# Reading a minibinder's interface with CopG

The surface of the CopG protein that this binder covers is made mostly of loops. One carries a pair of cysteines, another brings two aspartates up to the start of a helix, and a third stretch is rich in methionine and proline.

Target sequence: MNRRHFFKSAGALAALSALPTMPALAAPAGPEVQVFKSPTCGCCGAWVEHMRAAGFTVKVTEVDDTTAARKRLGLPDRYGSCHTATVGGYVLEGHVPAAEVKRLLAAKPKAIGLAVPGMPPSAPGMDVPGRKDPYQVLLVDSTGQSTVFANYPK

Starting minibinder, 89 residues: NSTIRRIKYILRRAKNPKRTKRLLILIKLLRIRLVYKEYRKQTRTIRTYIKESKTKESKKTLKKFLRTTKRDFREFLFKTRYQIYIILR

Computed backbone of the complex, before any changes:
Amino acid sequence: MNRRHFFKSAGALAALSALPTMPALAAPAGPEVQVFKSPTCGCCGAWVEHMRAAGFTVKVTEVDDTTAARKRLGLPDRYGSCHTATVGGYVLEGHVPAAEVKRLLAAKPKAIGLAVPGMPPSAPGMDVPGRKDPYQVLLVDSTGQSTVFANYPK
Amino acid sequence: NSTIRRIKYILRRAKNPKRTKRLLILIKLLRIRLVYKEYRKQTRTIRTYIKESKTKESKKTLKKFLRTTKRDFREFLFKTRYQIYIILR
Repeated sequence: MNRRHFFKSAGALAALSALPTMPALAAPAGPEVQVFKSPTCGCCGAWVEHMRAAGFTVKVTEVDDTTAARKRLGLPDRYGSCHTATVGGYVLEGHVPAAEVKRLLAAKPKAIGLAVPGMPPSAPGMDVPGRKDPYQVLLVDSTGQSTVFANYPK
Repeated sequence: NSTIRRIKYILRRAKNPKRTKRLLILIKLLRIRLVYKEYRKQTRTIRTYIKESKTKESKKTLKKFLRTTKRDFREFLFKTRYQIYIILR
């Protein structure tokens, strides 16, 4: 453990600790998540906050028809959920865990993106207490076929 | 949504104020239909999960989602109906 990086100024703590510091690191310059949702999506806001808590900048655009948004983004409707998003050239459909989005962006596979079809009660943003229903995060390729990217619960 | 895009295209070229009014109202009505379809999908799923629930905590969370979804739809309807009233004025 030799990365006690800048706390060597502990002796000045009395002055600096009176400042809540500036931990306000500038938000990481990761790619922006663009979310397309119906005005009436009751669980979408909680997913947006899950992504923000994980460090993503999120912009929300309301659409009347999420099926049309999904079609414009090239994702087959059979993967459909209550919202569609984009990040870093990928599509994110539904309640995708932020950890899997980070893994996707690090690996940069050739694919349309990730999907969690429907609204599984245990997925992030739903978080129904006591529900541990299994669900899959699917990696959807350019032909519209998918493979399992992750299984939940972990 | 393609219908709304086609109506908007016609609307940019419309020169008749009465036709312009009718097309603006038609767009609002089509938007209500599309948002209602999304609302029904969401509320149907939430109600199914309420029926499956075995604990009070699960039901409470799901009922909150249902109330939020219903409130948001009512607000959308109110706003959109008011916009139609303004057009008709």

The binder lays its second and third helices across this surface. Every structure and binding outcome here comes from prediction, and none has been measured. Each trial changes binder residues in the current lead, which at first is the starting design.

## Trial 1: Glu38 to Asp, Gln42 to Glu, Ile46 to Phe

After these changes in helix 2, does the binder bind CopG more or less avidly?

Prediction: More avidly, it seems. Where Ile46 has no steady contact, the larger Phe46 reaches target Cys43, Met119 and Met126, whose sulfur-bearing side chains suit an aromatic ring. The shorter Asp38 keeps the hydrogen bonds to target Thr66 without crowding the like charge of Asp65, and Glu42 adds contact with target Met119. Any of the three may contribute, and all carry forward into the current lead.

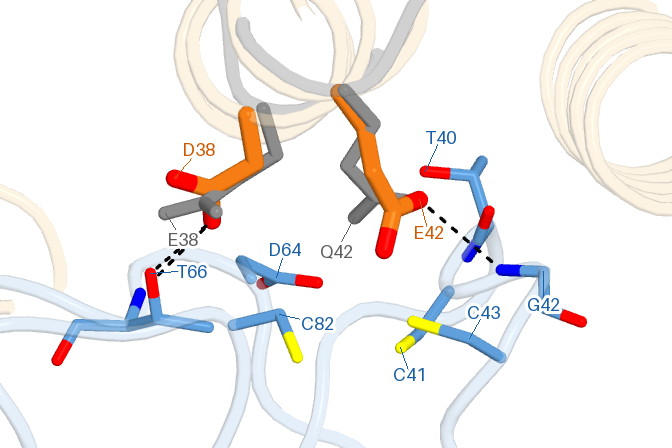
Glu38 to Asp and Gln42 to Glu near target Cys41, Gly42 and Thr66, with old side chains gray, new ones orange and target residues blue. Only one of the repeated predictions is pictured each time, with dashes for its possible hydrogen bonds; the description keeps to bonds found in a majority of the models.

## Trial 2: Asn1 to Leu, Phe46 to Val, Phe65 to Asp

Is this variant predicted to strengthen or weaken binding?

Prediction: Weaken it. Both phenylalanines rest against target Cys43 and Met126, and neither replacement holds a steady contact. Leu1 only grazes the target. Removing both rings while bringing a charge toward a nonpolar patch is the likely cost, and the changes are dropped.

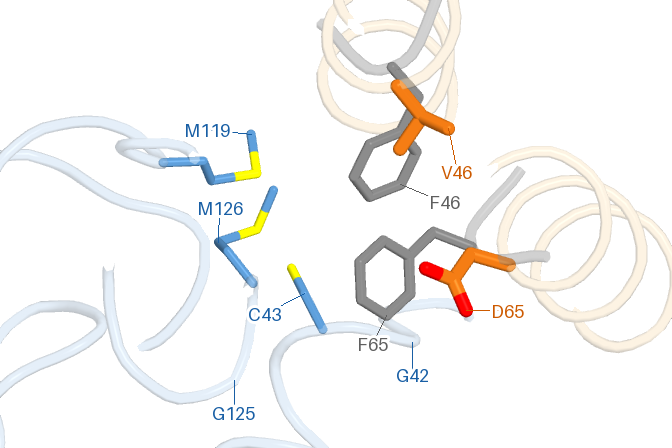
Phe46 to Val and Phe65 to Asp near target Cys43, Met119 and Met126.

## Trial 3: Leu62 to Lys, Phe73 to Arg, Phe76 to His

How would these changes in helix 3 alter the interaction?

Prediction: They would weaken it greatly. In the current lead, Leu62, Phe73 and Phe76 cover target Val128, Thr40 and Pro39, respectively. The variant cannot be placed reliably on CopG, so lost hydrophobic packing is only a plausible explanation.

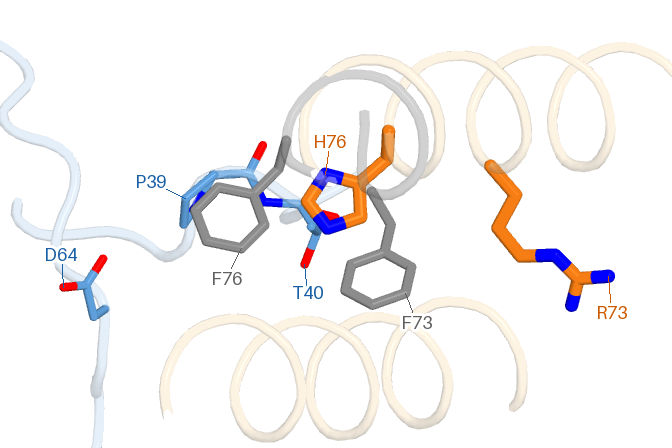
Phe76 to His and Phe73 to Arg, laid onto the current lead's pose near target Pro39 and Thr40.

## Trial 4: Phe46 to Met, Ser58 to Asp, Phe65 to Met

With these replacements, does the binder hold on more or less avidly?

Prediction: Apparently neither. Met46 loses the ring's packing, but Met65 still meets target Met126, and Asp58 gains a hydrogen bond to the backbone of target Gly130. Gains and losses may cancel, and the current lead stays.

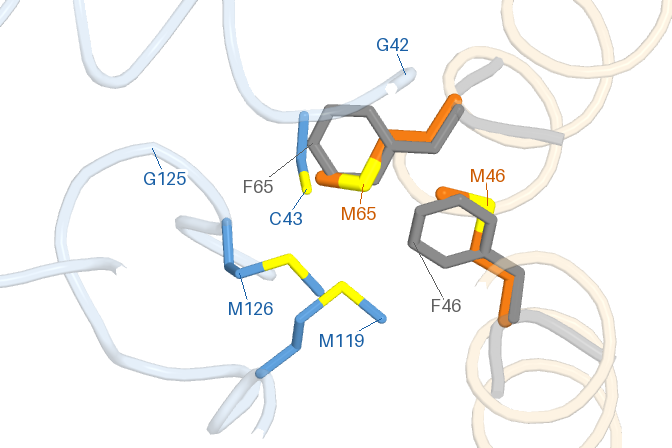
Phe65 to Met and Phe46 to Met beside target Cys43, Met119 and Met126.

## Trial 5: Leu34 to Thr, Asp38 to Glu, Glu42 to Gln

Should we expect this helix 2 variant to strengthen or weaken binding?

Prediction: Neither; binding stays about the same. Thr34 touches the same target aspartates as leucine. Glu38 again sits near the like charge of target Asp65, yet it and Gln42 keep their hydrogen bonds. Undoing two changes from trial 1 costs little, which hints that Phe46 matters to that gain.

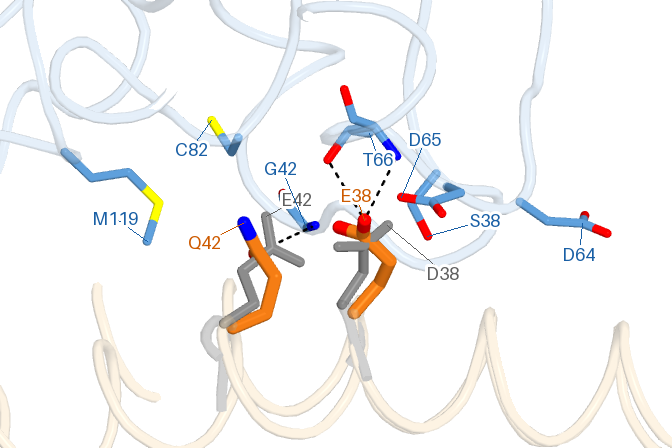
Asp38 to Glu and Glu42 to Gln near target Gly42, Asp65 and Thr66.

## Trial 6: Tyr49 to Glu, Thr55 to Ser, Glu57 to Val

What would these changes around the turn between helices 2 and 3 do to the interaction?

Prediction: They would weaken it sharply. Tyr49 lies against target Pro121 and Met126 and hydrogen-bonds to the backbone of Met119. Of these, Glu49 keeps only the proline. It pairs with target Arg131, but binder Glu52 loses that same salt bridge. Contacts at positions 55 and 57 alter little, so the missing tyrosine is the main suspect.

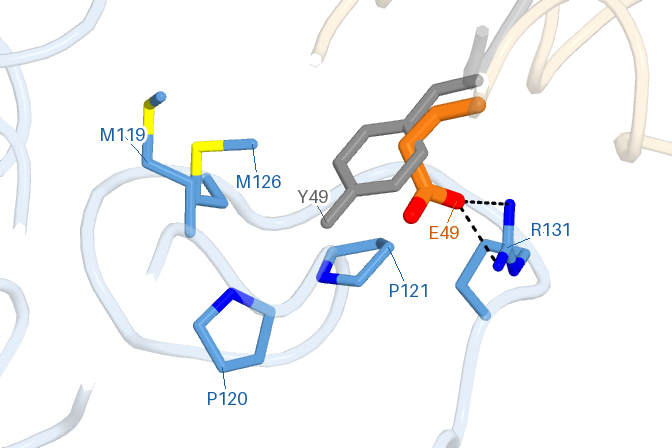
Tyr49 to Glu among target Met119, Pro121, Met126 and Arg131.

## Trial 7: Lys37 to Arg, Phe46 to Met, Phe73 to Ser

After these changes, is binding more or less avid?

Prediction: It looks unchanged. Arg37 preserves lysine's salt bridge to target Asp65, and Met46 this time reaches target Cys43 and Met126, a reasonable nonpolar substitute for the ring. Ser73 only brushes target Thr40, suggesting that a ring there is dispensable.

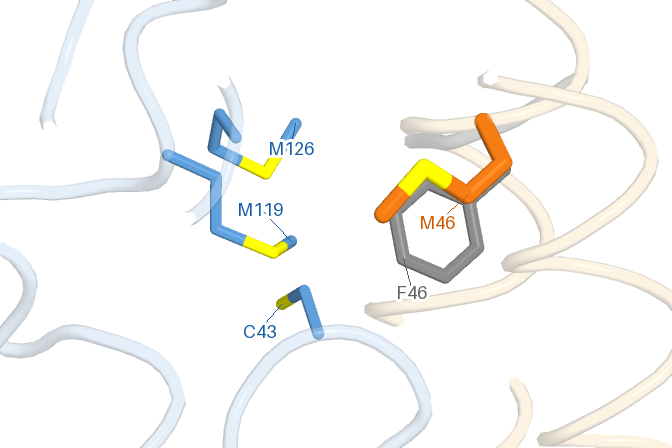
Phe46 to Met beside target Cys43, Met119 and Met126.

## Trial 8: Asn1 to Ser, Lys8 to Glu, Phe65 to His

Is this variant predicted to bind more strongly or more weakly?

Prediction: Neither, to any clear degree. Positions 1 and 8 have little or no contact with CopG. His65 keeps phenylalanine's packing against target Cys43 and Met126 and adds a hydrogen bond to the latter's backbone. A more polar ring seems acceptable here, without evident advantage.

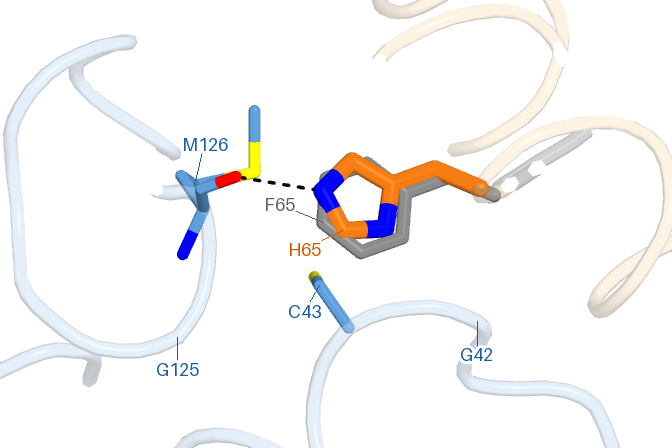
Phe65 to His near target Cys43, Gly125 and Met126.

## Trial 9: Leu34 to Asn, Asp72 to Asn, Phe76 to Tyr

How would this set change the interaction with CopG?

Prediction: It would strengthen it. Asp72 simply rests on target Thr40, whereas Asn72 hydrogen-bonds to the backbone of both Thr40 and Cys41. An amide can donate hydrogen bonds where a carboxylate cannot, which may explain the gain, although no change is tested alone. Tyr76 stays on target Pro39, Asn34 keeps target Asp65 but leaves Asp64, and binder Tyr39 now meets target Thr40. All three changes join the current lead.

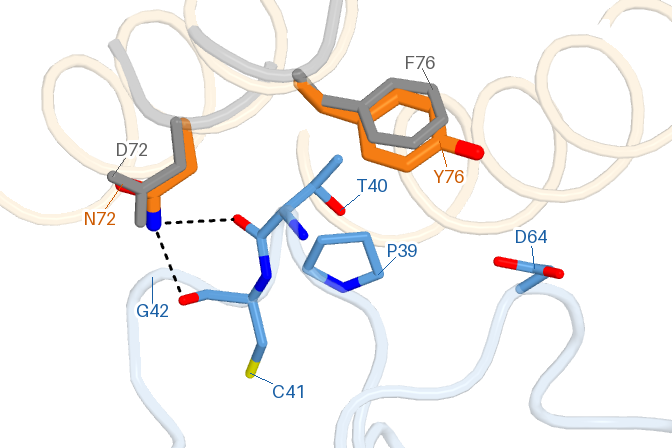
Asp72 to Asn and Phe76 to Tyr along target Pro39, Thr40 and Cys41.

## Trial 10: Tyr39 to Thr, Phe46 to Val, Thr55 to Val

Following these changes, does the binder bind more or less avidly?

Prediction: Apparently neither. Val46 gives up nearly all the ring's packing, while Thr39 trades packing on target Thr40 for a hydrogen bond. New bonds from binder Glu42 and Ser58 to the target backbone may compensate. Since valine is tolerated here, the loss in trial 2 probably involves Asp65 on the binder.

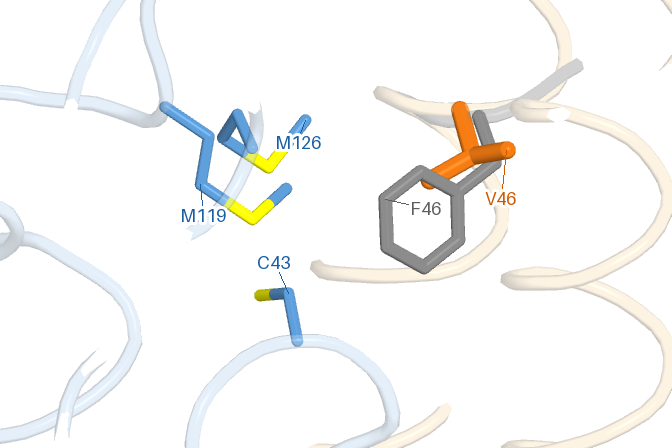
Phe46 to Val near target Cys43, Met119 and Met126.

## Trial 11: Arg31 to His, Asp38 to Thr, Glu42 to Gln

Is this helix 2 variant expected to strengthen or weaken binding?

Prediction: Weaken it. His31 lacks arginine's salt bridge to target Asp64, Thr38 loses the hydrogen bonds to target Thr66, and Gln42 bonds to target Thr40 instead of Gly42. Thr66 begins a helix, where exposed backbone amides generally welcome a carboxylate, so losing Asp38 is a plausible cause.

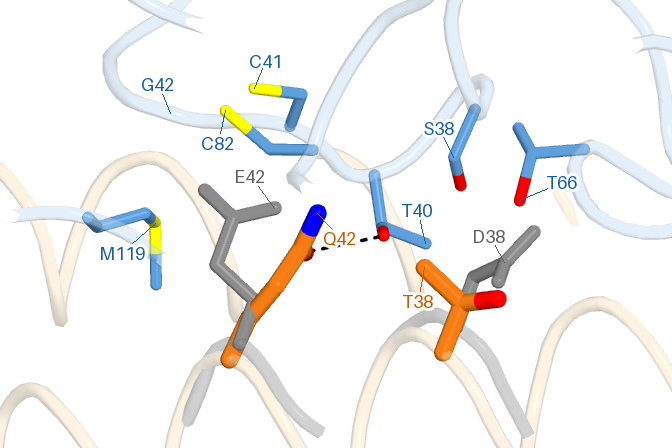
Glu42 to Gln and Asp38 to Thr near target Ser38, Thr40, Gly42 and Thr66.

## Trial 12: Arg31 to His, Glu42 to Val, Asn72 to Pro

How would the interaction respond to these changes?

Prediction: It would weaken. Glu42 and Asn72 hydrogen-bond to the target backbone from Thr40 to Gly42, which valine and proline side chains cannot do. Proline may also distort helix 3, and His31 swaps the salt bridge with target Asp64 for a hydrogen bond. These costs cannot be separated.

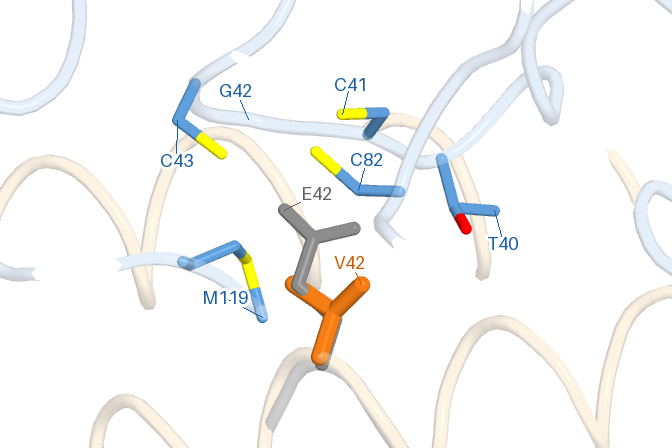
Glu42 to Val beside target Cys41, Gly42 and Met119.

## Trial 13: Val35 to Thr, Glu52 to Thr, Asn72 to Gln

With these in place, is CopG bound more or less avidly?

Prediction: Binding looks unchanged. Gln72 retains the amide and its bonds to target Thr40 and Cys41, while Thr35, shaped much like valine, stays on target Pro39. Thr52 gives up the salt bridge to target Arg131, but binder Ser53 gains a hydrogen bond to it, perhaps covering the loss.

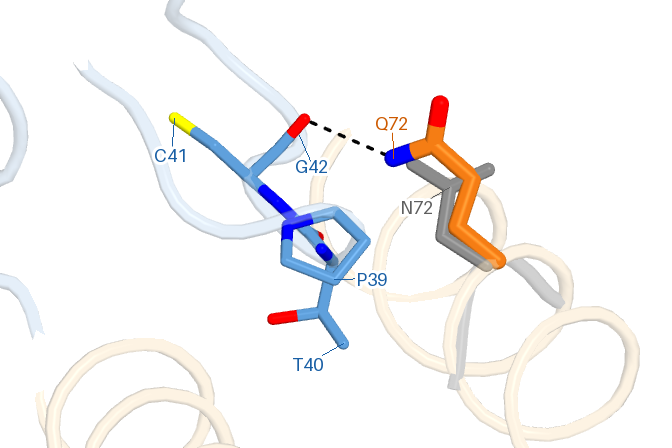
Asn72 to Gln beside target Thr40 and Cys41.

## Trial 14: Asp38 to Glu, Glu42 to Gln, Phe65 to Tyr

Is this combination predicted to strengthen or weaken binding?

Prediction: Neither; it stays about level. Glu38 still bonds to target Thr66, and Gln42 to target Gly42. Tyr65 keeps the ring's packing and adds bonds to the backbone of target Gly125 and Met126, while binder Arg31 loses its salt bridge. Close chemical relatives seem able to do the same jobs.

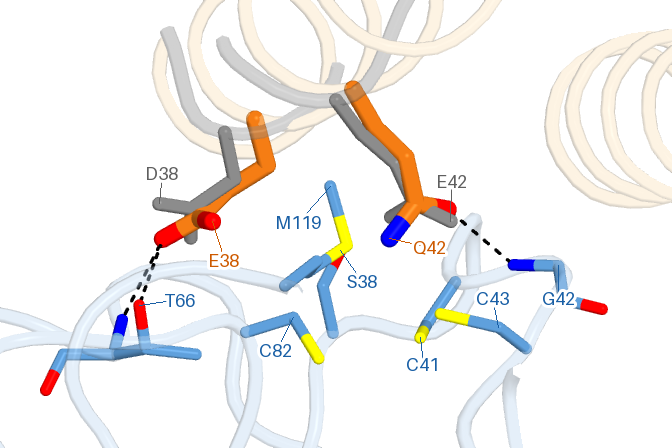
Asp38 to Glu and Glu42 to Gln near target Ser38, Cys41, Gly42 and Thr66.

## Trial 15: Arg31 to Asn, Asp38 to Leu, Thr68 to Tyr

How would these replacements affect the interaction?

Prediction: They would weaken it. Leu38 touches target Ser38 but cannot reproduce aspartate's hydrogen bonds to Thr66. Asn31 offers target Asp64 a hydrogen bond in place of a salt bridge, and Tyr68 stays on target Gly42. As in trial 11, positions 31 and 38 change together, so either could be responsible.

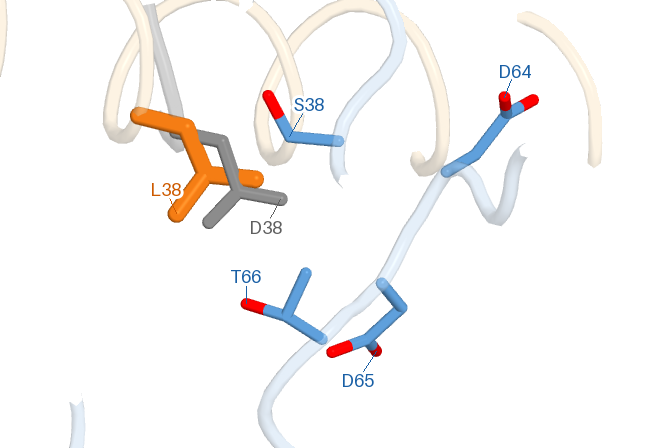
Asp38 to Leu near target Ser38, Asp65 and Thr66.

## Trial 16: Asn1 to Ser, Arg31 to Lys, Lys63 to Arg

After these changes, does the binder bind more or less avidly?

Prediction: Neither, it seems. Positions 1 and 63 hardly engage CopG. Lys31 still touches target Asp64 but forms no salt bridge, so that bridge appears optional. This shifts suspicion in trials 11 and 15 toward position 38.

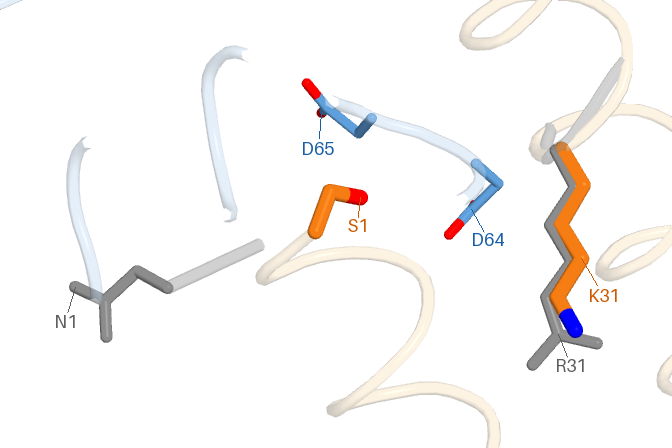
Arg31 to Lys and Asn1 to Ser with target Asp64 and Asp65.

## Trial 17: Val35 to Ala, Glu57 to Pro, Tyr76 to Lys

Should this variant strengthen or weaken binding?

Prediction: Weaken it severely. Val35 and Tyr76 both lie against target Pro39 in the current lead, and Glu57 meets target Pro129. No dependable bound arrangement emerges for the variant, so its contacts are unknown. Uncovering Pro39 is a reasonable guess, since trial 3 also replaces the hydrophobic ring at position 76.

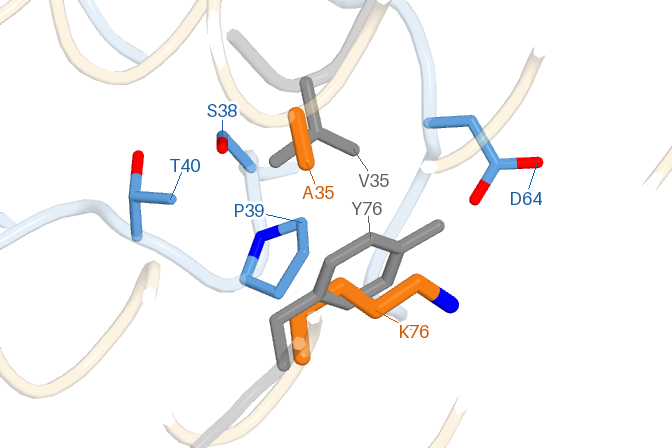
Val35 to Ala and Tyr76 to Lys, laid onto the current lead's pose near target Pro39 and Asp64.

## Trial 18: Tyr39 to Arg, Phe46 to Tyr, Ser53 to Gln

How would these changes alter the interaction with CopG?

Prediction: They would weaken it greatly. The local contacts do not explain this: Arg39 stays on target Thr40, Tyr46 leaves target Met119 but bonds to the backbone of Met126, and Gln53 gains contacts. Elsewhere, binder Val35 and Asp38 lose bonds to the backbone of target Asp64 and Thr66, so helix 2 may be seated less well.

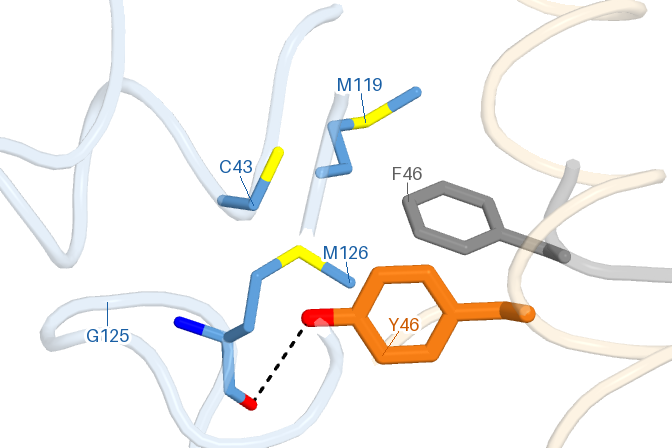
Phe46 to Tyr among target Cys43, Met119 and Met126.

## What CopG wants from a binder

The best design by prediction comes from trial 9. It carries Leu34 to Asn, Glu38 to Asp, Gln42 to Glu, Ile46 to Phe, Asp72 to Asn and Phe76 to Tyr. Its interface is modelled with confidence, and it is predicted to bind better than the start.

Final sequence: NSTIRRIKYILRRAKNPKRTKRLLILIKLLRIRNVYKDYRKETRTFRTYIKESKTKESKKTLKKFLRTTKRNFREYLFKTRYQIYIILR

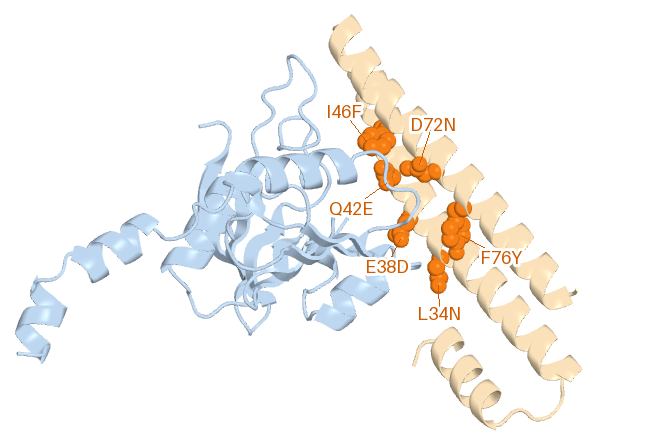
The whole final complex, with CopG pale blue, the binder pale orange and side chains that differ from the start as orange spheres.

The predictions favor polar side chains that reach CopG's exposed backbone: Asp or Glu at binder position 38 for target Thr66, Glu or Gln at 42 for target Gly42, and Asn or Gln at 72 for target Thr40 and Cys41.

Around these, they favor covering the target's nonpolar residues. Binder Tyr49, Phe or Met at 46, and a ring or Met at 65 suit the patch around target Met126, while Val or Thr at 35 and Phe or Tyr at 76 suit target Pro39. The salt bridges from binder positions 31 and 52 look replaceable.

The changes to avoid, each judged only alongside others, are acids at 49 or 65, Lys or His at 76, and side chains that give up the backbone hydrogen bonds at 38, 42 or 72. The combination of Arg39, Tyr46 and Gln53 is also disfavored, and it shows that new local contacts need not bring stronger predicted binding.